Scientist: The target is a nuclear transport factor 2 family protein: MQDIRAFVEEYVAAATGPDRERYLGLFRDDAAVHDDGRSLRGLAQVRRWREETPNVDYDLLEVTGTPAACRAVAQISGDFPGSPVTLRFAFERDARGKITVLTITP

The starting minibinder is: MRSIKENVELLVRLAGEGRYDEVLRVLAEMGLGFSENPLAAMRKVMRAASKLSDPALARFLKKVYSAAFVYDQTGDTAEFRRAYREYLRSR

Computed backbone of the complex, before any changes:
Amino acid sequence: MQDIRAFVEEYVAAATGPDRERYLGLFRDDAAVHDDGRSLRGLAQVRRWREETPNVDYDLLEVTGTPAACRAVAQISGDFPGSPVTLRFAFERDARGKITVLTITP
Amino acid sequence: MRSIKENVELLVRLAGEGRYDEVLRVLAEMGLGFSENPLAAMRKVMRAASKLSDPALARFLKKVYSAAFVYDQTGDTAEFRRAYREYLRSR
């Protein structure tokens, strides 16, 4: 049984930590990310997008759904104008638990 | 059509001349406006800055964007002046 809470906590740790390979390791090689009208495909594009992210902290507010279709709500704070912001994360994951699609909305 | 470097050099000039509403307009024309998702907006600024080979210009772009946000919210211009002075010292 996959624990969606444990997955989201690992995502947050990887997303806020210094190890970019930890973050990229969560994704399938052909994964897609949709963020604020921007669409990325494949690890090279996800890596560049992650490198564009300022340092942030998450306050995880909610985790719901299933292992294949997991959703999280988090308040994100950091060194960016307009901090903090509440964002919604929708994860689609394959049978191995790798992210195939991540959609981020406000 | 201005390159990213030419746009940021224009932003430096406008900030030094106190033409802050024009700074907001140039940022918007560069696709660096404010958004309901300010983290995604900041990623766009970081990406634009990464394309600049001059670290002083890259740093200025990030600082002037933050100054523009404060100005748009409050009318306070102090961050623009700080960004401009820091740029002059670092070039």
């Amino acid at each position: 049984m996959q624990d969606i809470r444990a997955f989201v906590e690992e995502y947050v740790a990887a997303a806020t930590g210094p190890d970019r390979e930890r973050y990229l390791g969560l994704f399938r090689d052909d994964a897609a990310v949709h963020d604020d009208g921007r669409s990325l495909r494949g690890l090279a594009q996800v890596r560049r997008w992650r490198e564009e992210t300022p340092n942030v902290d998450y306050d995880l507010l909610e985790v719901t759904g299933t292992p294949a279709a997991c959703r999280a709500v988090a308040q994100i704070s950091g060194d960016f104008p307009g901090s903090p912001v509440t964002l919604r994360f929708a994860f689609e994951r394959d049978a191995r638990g790798k992210i195939t699609v991540l959609t981020i909305t406000p | 059509m201005r390159s990213i470097k030419e746009n940021v050099e224009l932003l430096v000039r406008l900030a030094g001349e106190g033409r802050y509403d024009e700074v907001l307009r140039v940022l918007a024309e560069m696709g660096l406006g404010f958004s309901e998702n300010p983290l995604a907006a900041m990623r766009k600024v970081m990406r634009a800055a990464s394309k600049l080979s001059d670290p002083a210009l890259a740093r200025f772009l990030k600082k002037v964007y933050s100054a523009a946000f404060v100005y748009d919210q409050t009318g306070d211009t102090a961050e623009f002046r700080r960004a401009y002075r820091e740029y002059l010292r670092s070039r």

Colleague: Every structure and binding outcome here comes from prediction, not measurement.

Scientist: The first trial changes the binder's M to R at position 46 and S to R at position 66. What did they touch?

Colleague: In helix 3, M46 rested against target E52; in helix 4, S66 grazed target P81. The variant outperforms in silico and becomes the parent, the design to beat. R46 hydrogen-bonds to E52's backbone and reaches target P54, while R66 forms a salt bridge with target D79. Long, positive side chains probably suit these acidic spots, though either edit could be responsible.

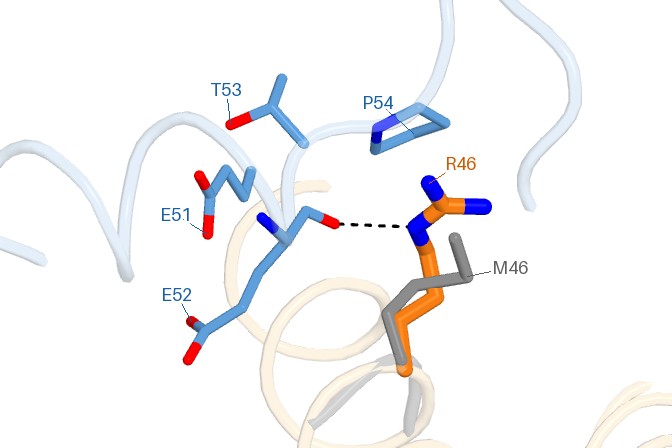
M to R at position 46 beside target E51, E52, T53 and P54, with the old side chain gray, the new orange and the target blue. Only one of the repeated predictions is pictured each time, with dashes for its possible hydrogen bonds; only those that persist from model to model count as bonds in the text.

Scientist: Next come L to N at position 39, R to I at position 43 and F to I at position 69.

Colleague: L39 nestled among target P54, I76, F80 and L87. R43 paired with target D35 and touched W49, E52 and T53, while F69 covered target P81 and G82. Computed binding goes down sharply, and no reliable pose emerges. Losing both a greasy anchor and a salt bridge may explain it.

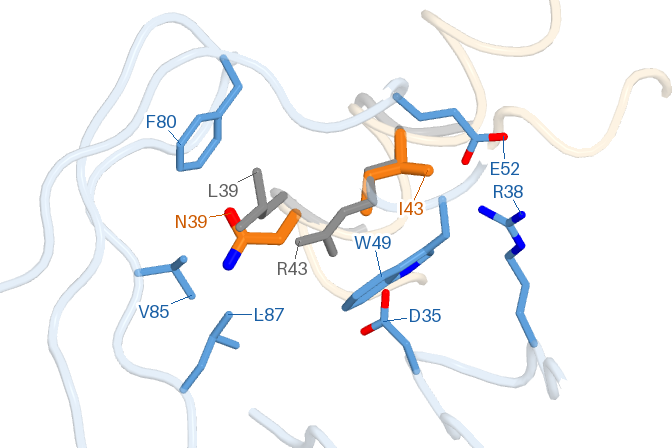
L to N at position 39 and R to I at position 43, overlaid on the parent's pose near target D35, W49 and F80.

Scientist: What about P to K at position 38, L to E at position 39 and F to K at position 69?

Colleague: P38 lay against target F80, G82 and V85, so all three made largely nonpolar contacts. By the model, this variant is far less likely to bind. Its placement is uncertain, but burying charges against that surface is probably costly.

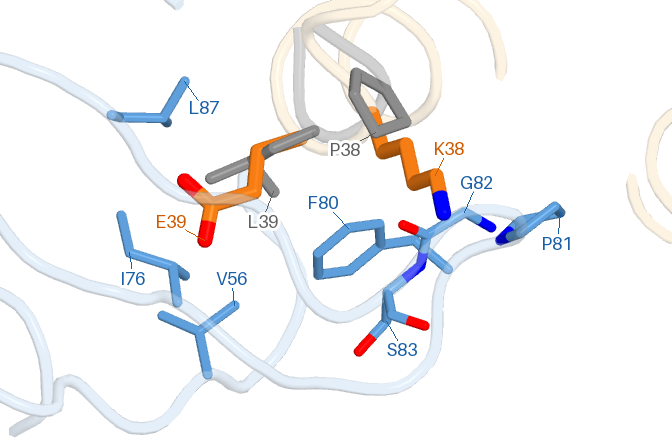
L to E at position 39 and P to K at position 38, overlaid on the parent's pose near target I76, F80 and L87.

Scientist: And E to Y at position 36, L to F at position 39 and Y to F at position 65?

Colleague: The binder's loop residue E36 touched target P106, L39 sat in its hydrophobic patch, and Y65 met target P81. The combination is predicted to weaken binding greatly, leaving no dependable pose. A ring may not fit where leucine does.

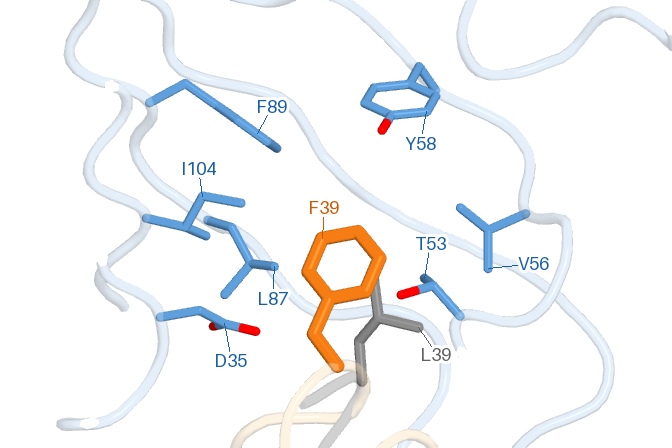
L to F at position 39 near target T53, V56 and L87.

Scientist: Suppose L to F at position 39 comes with F to S at position 69.

Colleague: The old residues contacted the target's F80 patch and its P81 loop, respectively. This underperforms badly in silico, again without a convincing pose. Suspicion of F39 grows, but removing the ring at 69 could also be to blame.

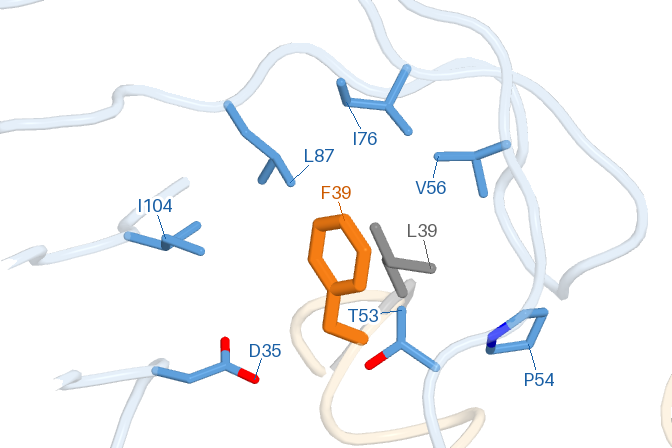
L to F at position 39 near target P54, I76 and L87.

Scientist: How about R to F at position 46 and R to Y at position 66?

Colleague: These arginines bonded to the target's E52 backbone and D79. Computed binding goes down steeply. The rings keep the packing but lose both polar links, suggesting that bulk alone is insufficient.

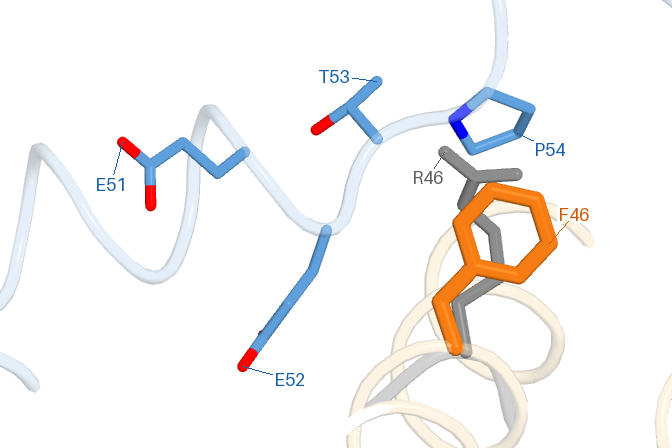
R to F at position 46 beside target E52 and P54.

Scientist: Now take Y to K at position 20, A to R at position 28 and K to R at position 44.

Colleague: Y20 and A28, in helix 2, had no lasting target contact; K44 formed a salt bridge with target D36. This design is more likely to bind, by the model, and becomes the parent. R44 keeps that bridge and the others stay off the interface, so contacts don't explain the gain. Extra positive charge might help against an acidic target.

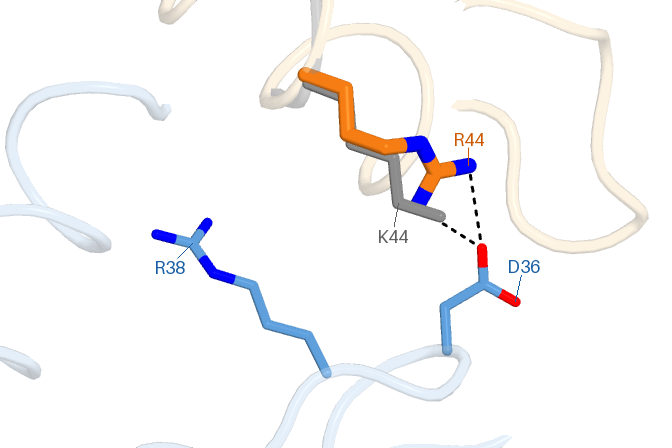
K to R at position 44 beside target D36 and R38.

Scientist: What happens with E to S at position 36 and R to N at position 43?

Colleague: E36 touched target P106, and R43 linked target D35 with W49, E52 and T53. The pair underperforms in silico. S36 still meets P106, but N43 retains only T53, including the hydrogen bond. It probably lacks the reach and charge for the rest.

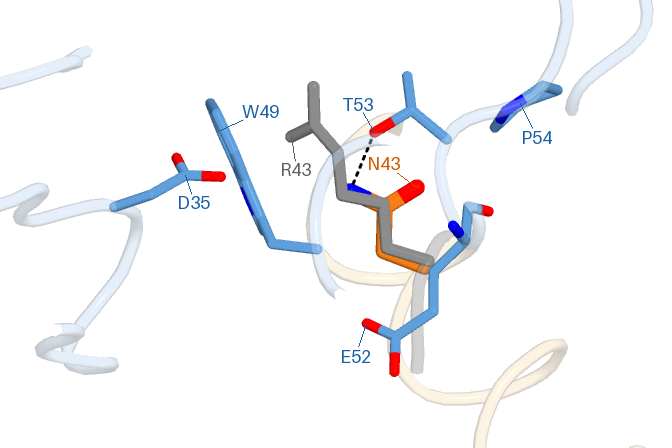
R to N at position 43 among target D35, W49, E52 and T53.

Scientist: And S to Q at position 35 with R to E at position 66?

Colleague: S35 hydrogen-bonded to target D36, and R66 paired with target D79. Computed binding goes down. Q35 only brushes D36, while E66 puts negative charge beside D79. Either the lost bond or the repulsion could account for it.

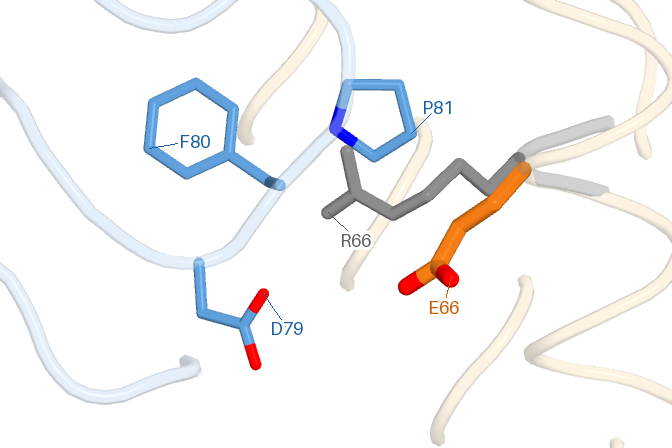
R to E at position 66 beside target D79, F80 and P81.

Scientist: Then there's E to I at position 36 with R to Y at position 46.

Colleague: E36 leaned on target P106; R46 bonded to target E52's backbone. The model makes this variant much less likely to bind. Both replacements preserve their packing, but the backbone bond disappears and binder L39 loses target I76. That bond may matter.

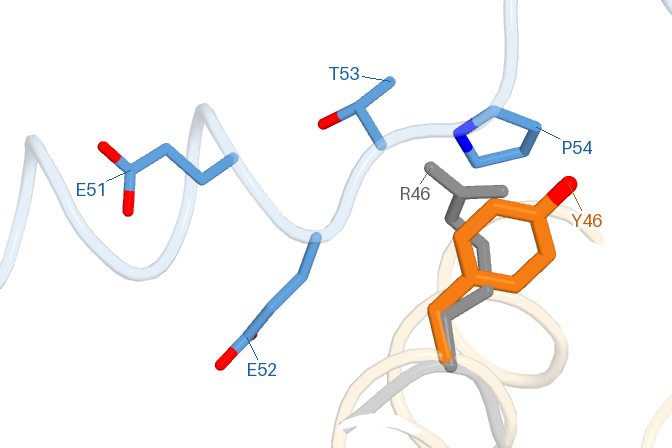
R to Y at position 46 beside target E52 and P54.

Scientist: What of R to K at position 46 and Y to R at position 65?

Colleague: R46 spanned target E52 and P54, and Y65 rested on target P81. These edits are predicted to weaken binding considerably. K46 touches only E52, without the hydrogen bond, and R65 makes no consistent contact. Charge alone may not replace arginine's shape, though the lost ring confounds that reading.

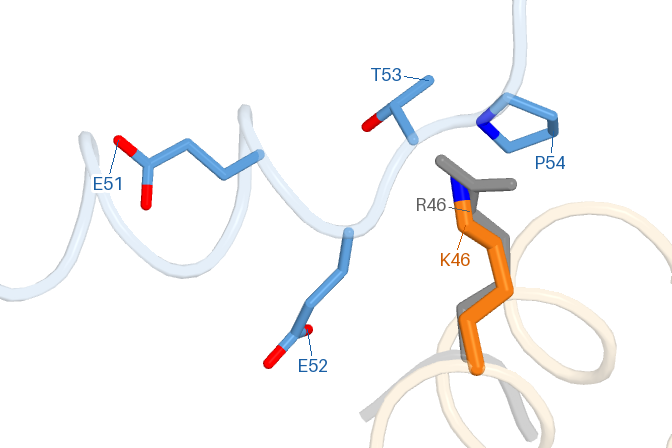
R to K at position 46 beside target E52 and P54.

Scientist: Consider L to R at position 39, R to L at position 46 and R to Q at position 66.

Colleague: L39 contacted target P54, I76 and F80, while the arginines held target E52 and D79. Computed binding goes far down. R39 hydrogen-bonds to target Y58 but loses I76, L46 touches only P54, and Q66 makes no salt bridge. The new bond apparently cannot offset those losses.

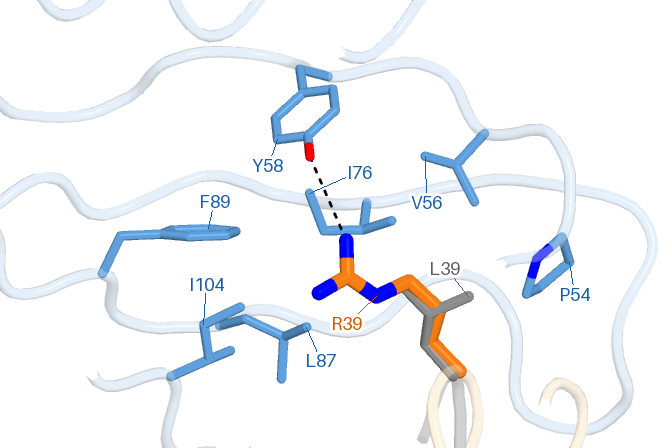
L to R at position 39 near target P54, V56, Y58 and I76.

Scientist: And L to E at position 39, R to L at position 46 and R to Y at position 66?

Colleague: Those residues made the same hydrophobic and polar contacts just described. The variant heavily underperforms in silico, with no trustworthy pose. Plausibly, an acid suits the greasy patch poorly, and neither arginine remains to compensate.

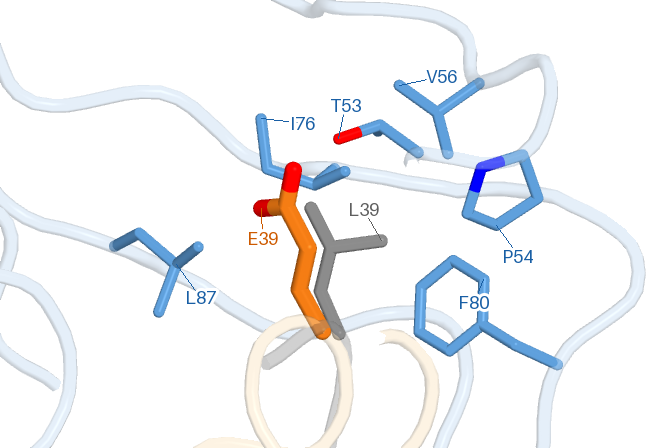
L to E at position 39 near target P54, I76 and F80.

Scientist: How do P to S at position 38, A to I at position 40 and R to K at position 44 fare?

Colleague: P38 met target F80, G82 and V85; A40 and R44 both contacted target D36. Binding is far less likely, by the model, and the pose is unresolved. An earlier parent accommodated K44, so crowding from I40 or losing proline seems more suspect.

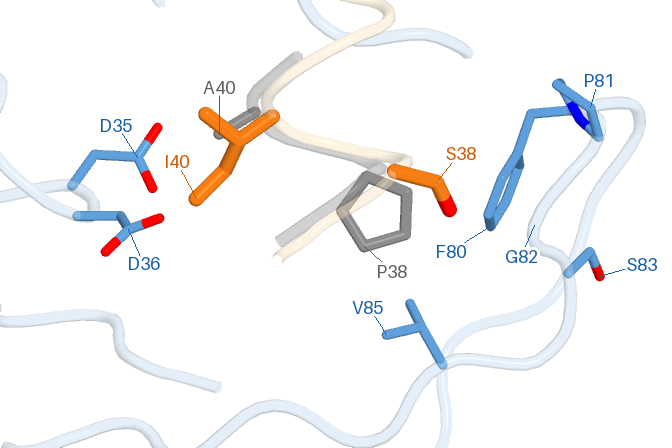
P to S at position 38 and A to I at position 40 near target D36, F80 and G82.

Scientist: What about S to F at position 35 and R to V at position 47?

Colleague: S35 bonded to target D36. R47 formed a salt bridge with target E52, despite lying near the target's positive R38. Computed binding goes down markedly. F35 merely skims D36 and V47 touches E52 without a bridge, so the lost polar links probably outweigh any relief from repulsion.

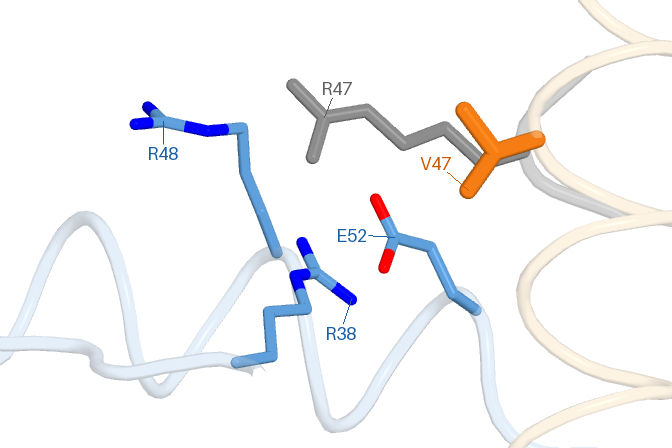
R to V at position 47 near target R38, R48 and E52.

Scientist: And N to S at position 37 with P to S at position 38?

Colleague: N37 hydrogen-bonded to target D35 and touched D36 and L87; P38 sat against target F80, G82 and V85. Computed binding is about unchanged, and the parent stays. S37 keeps only D36. S38 loses V85 but hydrogen-bonds to G82's backbone, perhaps compensating. That tolerance points toward I40 in the earlier trial, without proving it.

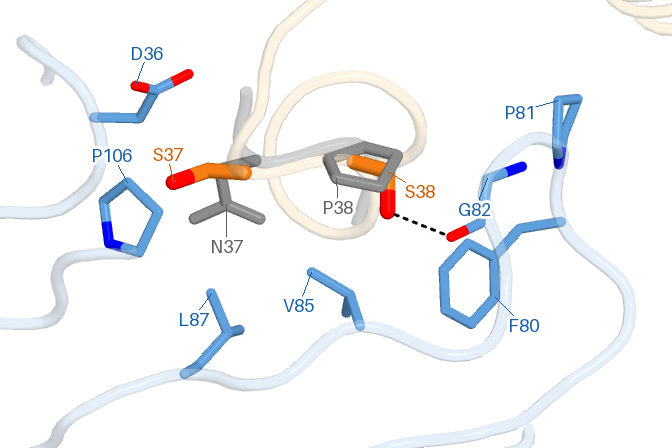
P to S at position 38 and N to S at position 37 near target D36, F80 and G82.

Scientist: Which design comes out best?

Colleague: The one carrying Y to K at position 20, A to R at position 28, K to R at position 44, M to R at position 46 and S to R at position 66. It far outperforms the start in silico, with a confidently predicted interface: MRSIKENVELLVRLAGEGRKDEVLRVLREMGLGFSENPLAAMRRVRRAASKLSDPALARFLKKVYRAAFVYDQTGDTAEFRRAYREYLRSR

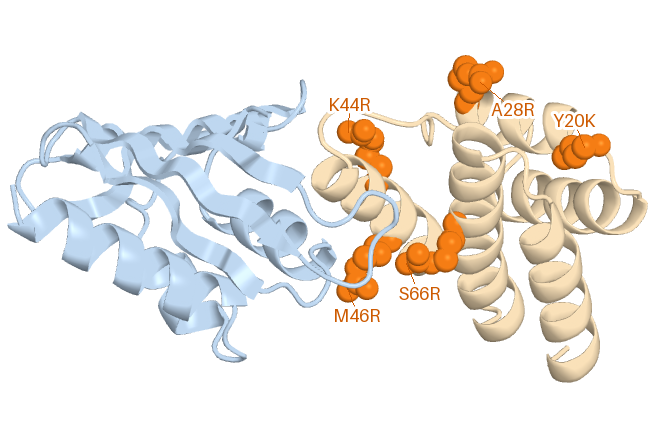
The final complex, with the target pale blue, the binder pale orange and side chains that differ from the start as orange spheres.

Scientist: So what does this target want from a binder?

Colleague: The predictions favor a hydrophobic center flanked by arginines. Binder L39 fits against target P54, I76 and F80, while binder Y65 and F69 cover target P81. Binder R43, R44, R47 and R66 pair with target D35, D36, E52 and D79, respectively, and binder R46 bonds to E52's backbone. Small residues seem preferable at binder positions 35 and 40, while 37 and 38 tolerate serine together.

Because edits came in groups, individual preferences remain inferences. Still, the predictions argue against polar, charged or aromatic replacements at 39, removing the rings at 65 and 69, substituting other residues for the interface arginines, and placing an acid opposite target D79.